Target: a DUF2087 domain-containing protein from Microbacteriaceae.

Target sequence: MSKFRPRDEYEALVYVIEFLARRHPAIDEDVIVGIVAEELERTSSVTVRSYIPELVERNTRRRLRDSVTPTAH

Starting antibody Fv, numbered sequentially along each chain: VH: QVQLVQSGGGLVQPGGSLRVSCAASGFIIALYWLDWVRQAPGKGFEWVGRSVPKSGSTTTEYAASVRGRFTISRHTSEDLLYLELNTVKTEDTAVYFCARIRLGLGPGLELRNYLEIWGQGTMVTVSS VL: DIQMTQSPSSVSASVGDRVIITCRASQGISSYLAWYQQKPGRAPRLLIYDASSLQSGVPSRFSGRGSGTEFTLTINSLQPEDFATYYCQQYYSNSYTFGGGTKVEIK

This is the structural model for those sequences.
């Protein structure tokens, strides 16, 4: 187990949150933060963590997009 | 293991104050939406308030029945959530639960929130 | 705003029985409904979300059905650990609300 897992990953995800907030100015940042948290937790069983920020960003973007643009397109 | 462990509570006189605490284990509260709900003896659940993380701070919301009397706060580095009950009334007698929110997003980014993880509850009794 | 009405308010049942609990919403809530189990003195437990999705770790004897205004929770073969009070919750609105509860008691 990493010696400082949750705090380290939180700090790494700050940039993800800022990036997503800039790209989605119509979405409240607190919603983005909440979705990021949920997607981070979905990765809790993943052993290799180097790509977690990219995965969380991608999954967060997908959820936001699906909510704005329903699948009927 | 992801859980919420509560402490505090007890007996308080009408008009008095009390603080209840909620400790997160297995996750960082800094990123999560957290609610307080309460259950009066023999009754169902009533939403009390919400703590929402923001960049560098938090935003709070309160049910009308407690607004101006209750305060929700965090000790984020310790993963603690607090509910301060002030100017309490006998109708505030209840078991108070903290809960972690799952954000369900509906069409148009509508919030569809449900309570994924609950604390065990803390009894607050307001009596003379 | 959205009122949730549960029925029955209580039911007496034996181990092995099939128990059905109904929740009605005062307006359409699509499938934004959760079911919780609460035992005396314990934290409520999420059983079902989105009307029919089983939460991880919840036994398959629990199932949920419905959409719109009428929803059911079914316990297919009641076990001793299932004696509890069950609550529905709508989250169609950010101002979520709960049903009044259904107490499942030993007969």
């Amino acid at each position: 187990m990493s010696k400082f897992r949750p705090r380290d990953e939180y700090e790494a995800l700050v940039y993800v949150i800022e990036f997503l907030a800039r790209r989605h100015p119509a979405i409240d940042e607190d919603v983005i933060v909440g979705i990021v948290a949920e997607e981070l937790e979905r990765t809790s069983s993943v052993t290799v963590r180097s790509y977690i920020p990219e995965l969380v960003e991608r999954n967060t973007r997908r959820r936001l997009r699906d909510s704005v643009t329903p699948t009927a397109h | 293991q992801v859980q919420l462990v509560q402490s505090g509570g007890g007996l308080v006189q009408p008009g008095g104050s009390l603080r209840v605490s909620c400790a997160a284990s297995g996750f960082i509260i800094a990123l999560y939406w957290l609610d307080w709900v309460r259950q009066a003896p023999g009754k169902g659940f009533e939403w009390v308030g919400r703590s929402v993380p923001k960049s560098g701070s938090t935003t709070t919301e309160y049910a009308a029945s407690v607004r101006g009397r209750f305060t929700i706060s965090r000790h984020t580095s310790e993963d603690l959530l607090y509910l301060e009950l002030n100017t309490v009334k006998t109708e505030d007698t209840a078991v108070y639960f903290c809960a972690r929110i799952r954000l369900g997003l509906g069409p148009g980014l509508e919030l569809r929130n449900y309570l994924e993880i609950w604390g065990q509850g803390t009894m607050v009794t307001v009596s003379s | 705003d959205i009122q949730m009405t549960q029925s029955p308010s209580s039911v007496s049942a034996s181990v092995g029985d099939r128990v059905i609990i109904t929740c009605r919403a005062s307006q359409g809530i699509s499938s934004y409904l959760a079911w919780y189990q609460q035992k005396p003195g314990r934290a409520p437990r999420l059983l079902i979300y989105d009307a029919s999705s089983l939460q991880s770790g919840v036994p398959s004897r629990f199932s949920g059905r419905g959409s719109g205004t009428e929803f059911t929770l079914t316990i297919n073969s009641l076990q001793p650990e299932d004696f509890a009070t069950y609550y529905c919750q709508q989250y169609y609105s950010n101002s979520y609300t709960f049903g009044g509860g259904t107490k499942v008691e030993i007969k």

Every structure and outcome here is a computed prediction, and nothing has been measured.

## Candidate 1

Problem: Would ordering L to D at heavy position 31 give a better binder than the starting design?

Solution: No, a worse binder is predicted. Heavy L31 rests against target Y10 and A37, whereas the version with D cannot be placed with confidence. A short, charged side chain probably suits this nonpolar patch poorly. The starting design remains the current lead.

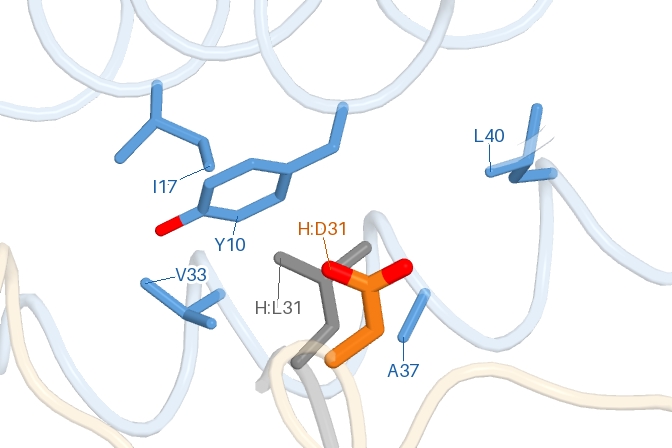
L to D at heavy position 31, laid onto the earlier pose, with the old side chain gray, the new one orange, and target Y10, I17, V33, A37 and L40 blue. Only one of the repeated predictions is pictured each time, with dashes for its possible hydrogen bonds; the discussion ignores those that don't recur across predictions.

## Candidate 2

Problem: Does L to Y at heavy position 103 help or hurt?

Solution: It is predicted to hurt, and is dropped. Heavy L103, in CDR-H3, lies against target G34 while its backbone hydrogen-bonds to target E38 and R63. With Y, no reliable binding arrangement emerges. The ring may be too bulky for such a close approach to the helix.

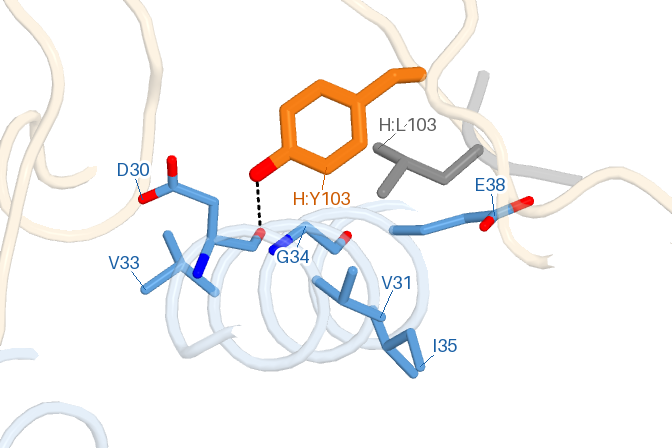
L to Y at heavy position 103, with target G34, I35 and E38.

## Candidate 3

Problem: Can you say whether these heavy edits together hurt or help binding: I to L at position 28, R to T at position 100, L to I at position 103 and L to I at position 109?

Solution: They hurt predicted binding, and none is kept. In the current lead, heavy I28 touches target P6, heavy R100 forms a salt bridge with target E41, heavy L103 meets target G34, and heavy L109 sits against target I27, S67 and V68. The candidate's placement is uncertain. Losing the charge pair is a plausible cause, but three nonpolar side chains also change shape, so no single edit can be blamed.

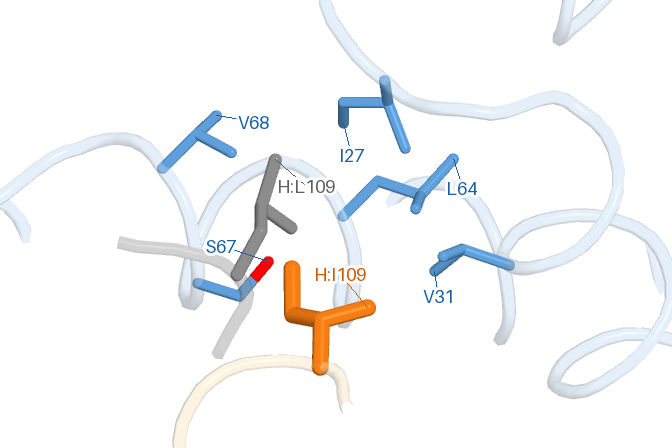
L to I at heavy position 109, with target I27, V31, S67 and V68.

## Candidate 4

Problem: What is the binding consequence of A to G at heavy position 30?

Solution: Enhanced binding is predicted, and this becomes the current lead. Heavy A30, in CDR-H1, presses on target Y10, which G only grazes. Elsewhere, heavy S55 gains a hydrogen bond to target E18, and heavy L105 leaves target S67. Removing the methyl group may let the loop settle differently, since G permits backbone angles that other residues resist.

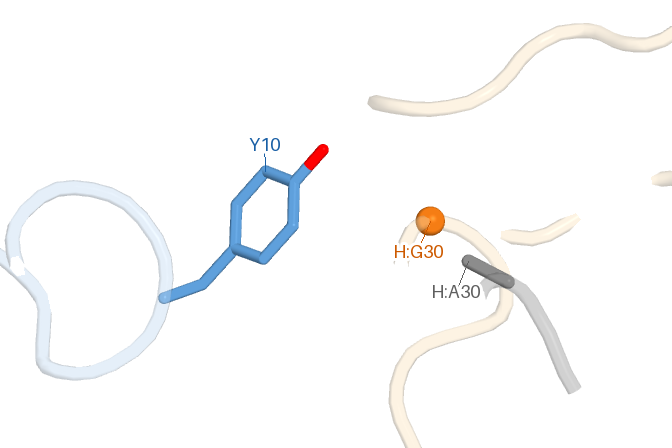
A to G at heavy position 30, with target Y10.

## Candidate 5

Problem: Put plainly, does G to M at heavy position 30 help or harm binding?

Solution: It harms modelled binding, so G stays. M restores fuller contact with target Y10, and heavy S55 switches its hydrogen bond from target E18 to E29. Added contact is not enough here, perhaps because the loop needs room or flexibility more.

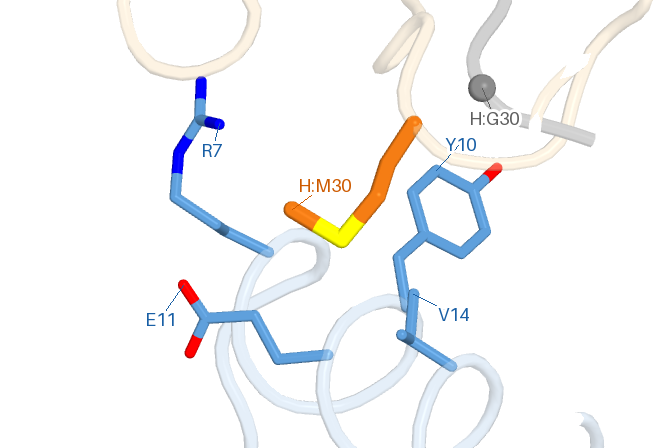
G to M at heavy position 30, with target R7, Y10, E11 and V14.

## Candidate 6

Problem: Would ordering R to Y at heavy position 100 give a better binder than the current lead?

Solution: No, a far worse binder is expected, and R is retained. The edit removes the salt bridge from heavy R100 to target E41 and leaves no dependable model of the complex. A neutral ring cannot replace that charge pairing, which suggests the positive charge matters.

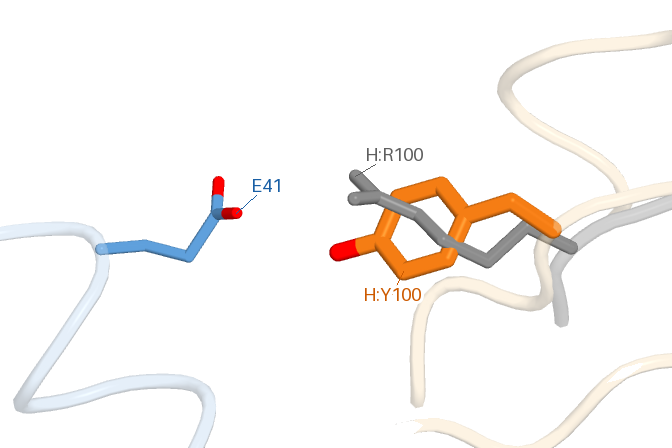
R to Y at heavy position 100, with target E41.

## Candidate 7

Problem: Does L to R at heavy position 109 help or hurt?

Solution: It hurts greatly in the prediction, and is set aside. Heavy L109 nestles against target V31 and S67, while the R version finds no convincing fit. A long, charged side chain is probably a poor partner for nonpolar target V31.

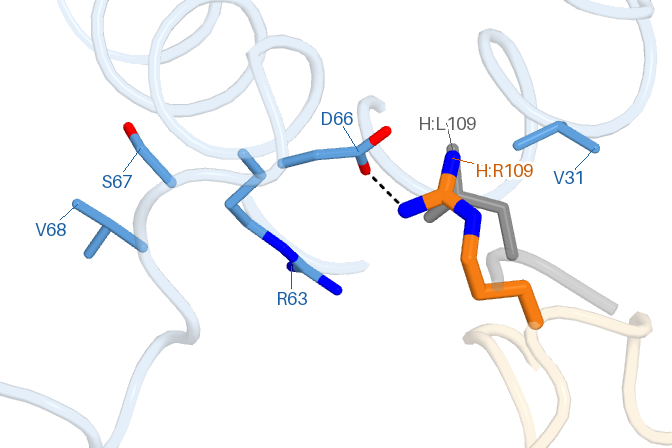
L to R at heavy position 109, with target V31, R63, D66 and S67.

## Candidate 8

Problem: Would you say V to K at heavy position 52 hurts or helps binding?

Solution: It helps predicted binding and joins the current lead. Heavy V52, in CDR-H2, hardly reaches target D30, but the longer, positive K lies against it and forms a salt bridge. Target R7 also gains a salt bridge with heavy D79 and a hydrogen bond with the backbone of heavy T76, while heavy S55 trades target E18 for E29. The benefit may come from both the new charge pair and these wider adjustments.

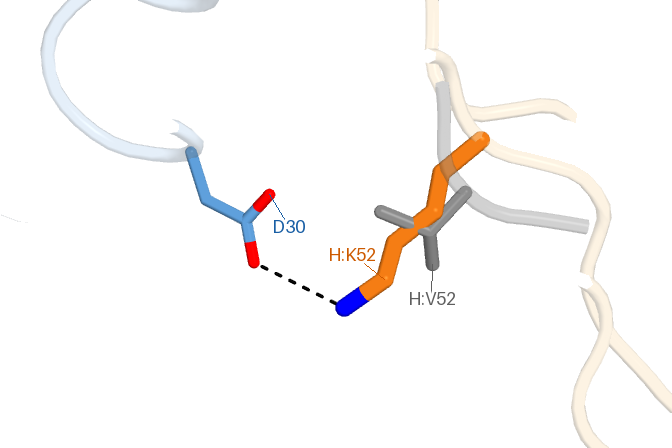
V to K at heavy position 52, with target D30.

## Candidate 9

Problem: How would you summarise the effect on binding of W to Y at heavy position 33?

Solution: Reduced binding is predicted, so W stays. Heavy W33 leans on target D30. Y keeps that contact, adds a hydrogen bond to it and reaches target V33, while the backbone of heavy S55 loses its hydrogen bond to target E29. That loss may contribute, but the local contacts do not explain the decline.

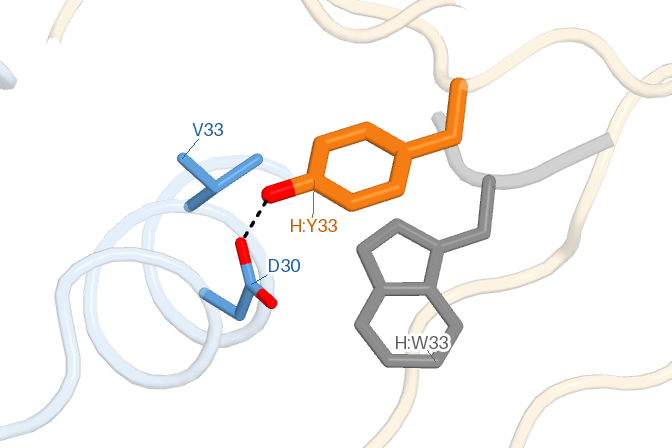
W to Y at heavy position 33, with target D30 and V33.

## Candidate 10

Problem: In plain terms, does G to I at heavy position 104 help or harm binding?

Solution: Neither, really: predicted binding is about the same, and the current lead stands. Neither residue keeps steady contact with the target, so the extra nonpolar surface apparently goes unused.

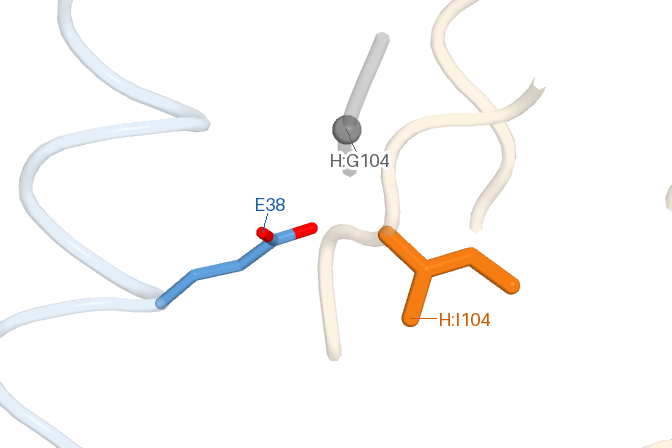
G to I at heavy position 104, with target E38.

## Candidate 11

Problem: Would ordering I to Y at heavy position 28 give a better binder than the current lead?

Solution: Yes, a better binder is predicted, and the edit is carried forward. Heavy I28 now contacts only target Y10. The new ring spreads across target P6, E9, Y10 and L40, with hydrogen bonds to target E9 and the backbone of target P6. A broad ring with a polar tip seems to suit this mixed surface, outweighing the lost contacts of heavy P53 with target V33 and heavy T76 with target R7.

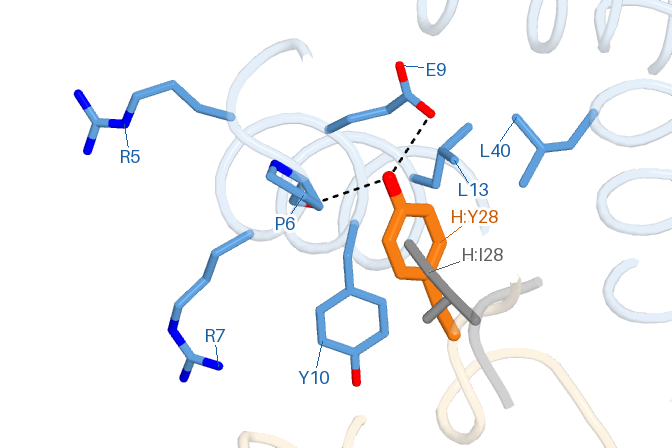
I to Y at heavy position 28, with target P6, E9, Y10 and L40.

## Candidate 12

Problem: Do these heavy edits together help or hurt: S to V at position 55, I to L at position 101, G to F at position 104 and L to Y at position 111?

Solution: They are predicted to help, and all enter the current lead. Heavy V55 gives up the side-chain hydrogen bond of S to target E29, keeps the backbone one, and fits against target I17, E18 and E29. Heavy position 101 has no steady contact before or after, and heavy F104 just brushes target E38. Heavy Y111 only skims target D30, where L rested on both D30 and V31.

Heavy K52 loses its salt bridge and heavy L109 leaves target S67, but heavy E116 no longer sits near the like charge of target E41. The new packing at heavy V55 could contribute, though no edit is tested alone.

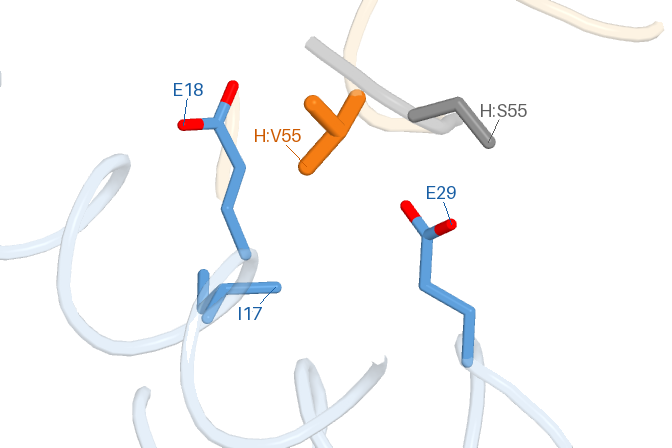
S to V at heavy position 55, with target I17, E18 and E29.

## Candidate 13

Problem: Can you say whether Y to R at heavy position 28 hurts or helps binding?

Solution: It hurts predicted binding severely, so Y stays. In the current lead, heavy Y28 covers target E9, Y10, L13 and L40 and hydrogen-bonds to target E9 and the P6 backbone. R keeps only the contact with target Y10 and forms no salt bridge with E9. Heavy K52 and L109 regain target D30 and S67 respectively, apparently too little to compensate.

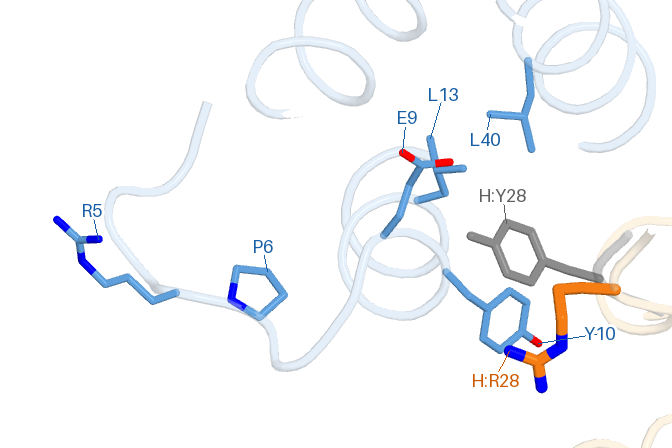
Y to R at heavy position 28, with target P6, E9, Y10, L13 and L40.

## Candidate 14

Problem: What is the binding consequence of Y to F at heavy position 28?

Solution: Greatly reduced binding is predicted, and the edit is dropped. F still meets target Y10 and L40, but loses the hydrogen bonds and the packing against target E9 and L13. The antibody shifts, and heavy K52 and L109 again recover their contacts. Since F lacks only the hydroxyl, that group likely anchors the ring.

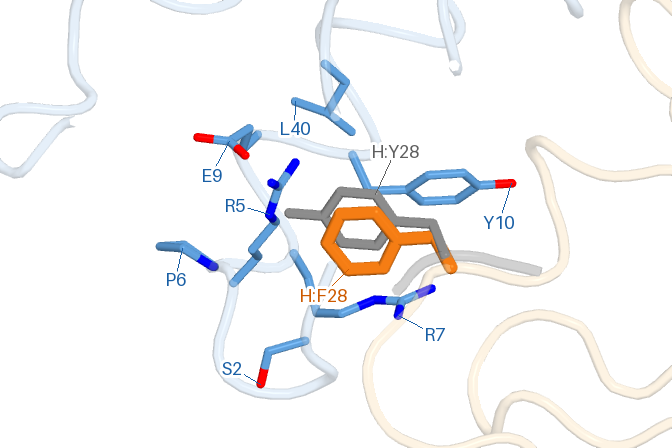
Y to F at heavy position 28, with target P6, E9, Y10 and L40.

## Candidate 15

Problem: Put plainly, does G to Q at heavy position 26 help or harm binding?

Solution: Neither, according to the prediction, so G stays. Heavy G26 has no lasting contact, and Q only grazes target S2, K3 and R5. Heavy Y111 gains a hydrogen bond to target D28 and heavy L109 meets target S67, without a clear overall benefit.

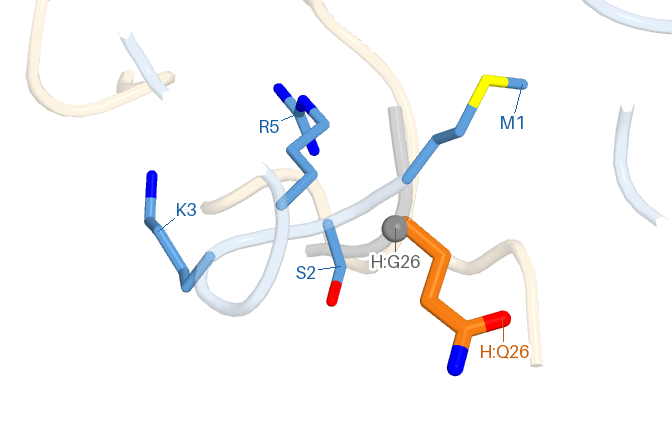
G to Q at heavy position 26, with target M1, S2, K3 and R5.

## Candidate 16

Problem: Would ordering S to T at light position 53 give a better binder than the current lead?

Solution: No, a roughly equivalent binder is expected, and the edit is not kept. Neither residue at this CDR-L2 position steadily engages the target, which probably explains the result, although heavy L109 regains target S67.

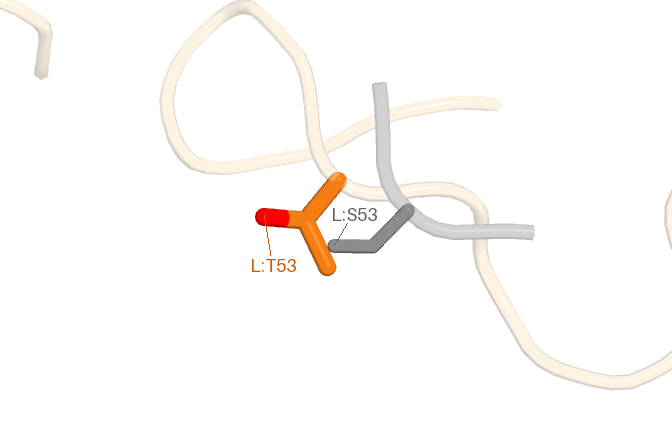
S to T at light position 53, with no target residue close enough to draw.

## Candidate 17

Problem: Does G to T at heavy position 30 help or hurt?

Solution: It is predicted to hurt badly, so G remains. Heavy G30 lightly touches target Y10 and V33, whereas T presses on Y10 and the antibody moves. Heavy Y28 loses its hydrogen bonds and its packing against target E9. New contacts from heavy Y28, L31 and K52 to target R7, L13 and D30, respectively, do not compensate. The branched side chain may distort the loop and dislodge heavy Y28.

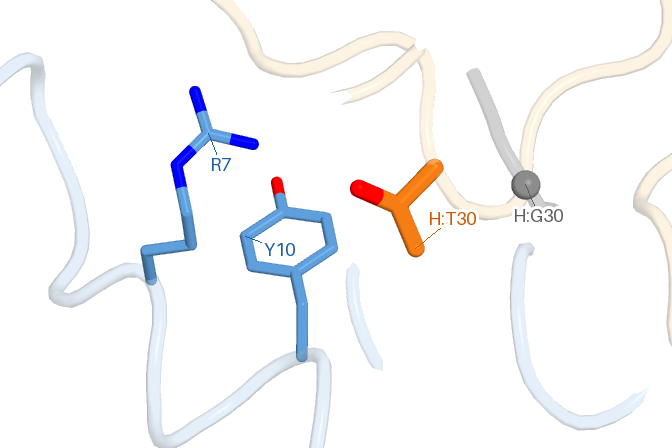
G to T at heavy position 30, with target R7 and Y10.

## What this target wants

The best design is candidate 12: VH: QVQLVQSGGGLVQPGGSLRVSCAASGFYIGLYWLDWVRQAPGKGFEWVGRSKPKVGSTTTEYAASVRGRFTISRHTSEDLLYLELNTVKTEDTAVYFCARLRLFLGPGLEYRNYLEIWGQGTMVTVSS VL: DIQMTQSPSSVSASVGDRVIITCRASQGISSYLAWYQQKPGRAPRLLIYDASSLQSGVPSRFSGRGSGTEFTLTINSLQPEDFATYYCQQYYSNSYTFGGGTKVEIK

It carries heavy Y28, G30, K52, V55, L101, F104 and Y111 with an unchanged light chain. It is predicted to bind far better than the start, and its modelled interface is moderately confident.

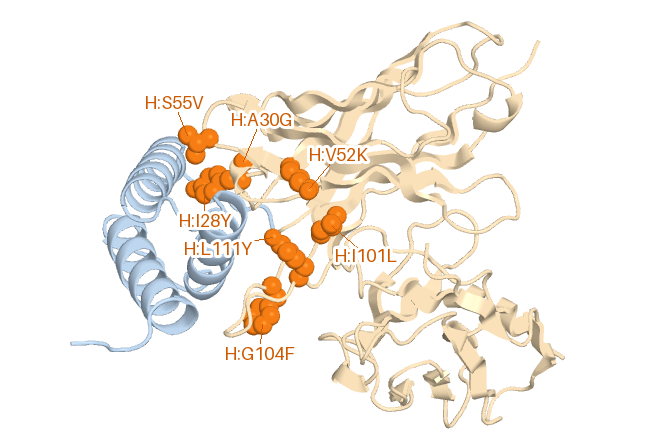
The final complex, with the target pale blue, the binder pale orange and side chains that differ from the start as orange spheres.

The predictions favor an interface carried by the heavy chain. CDR-H1 does best with Y at heavy position 28, offering a ring to target Y10, L13 and L40 and a hydroxyl to target E9 and the P6 backbone. Heavy G30 beats A, M and T, nonpolar heavy L31 beats D, and heavy W33 beats Y.

Positive charge is favored opposite target E41, which pairs with heavy R100 and R102. Heavy K52 also helps when introduced, though its salt bridge to target D30 does not persist. Nonpolar side chains supply further packing: heavy V55 against target I17, heavy L105 against target V31, G34 and I35, and heavy L109 against target V31.

The predictions argue against F or R at heavy position 28, a side chain at heavy position 30, charge at heavy positions 31 and 109, and Y at heavy positions 100 and 103. Single edits at positions without steady contact change little, and extra contacts alone do not ensure better predicted binding.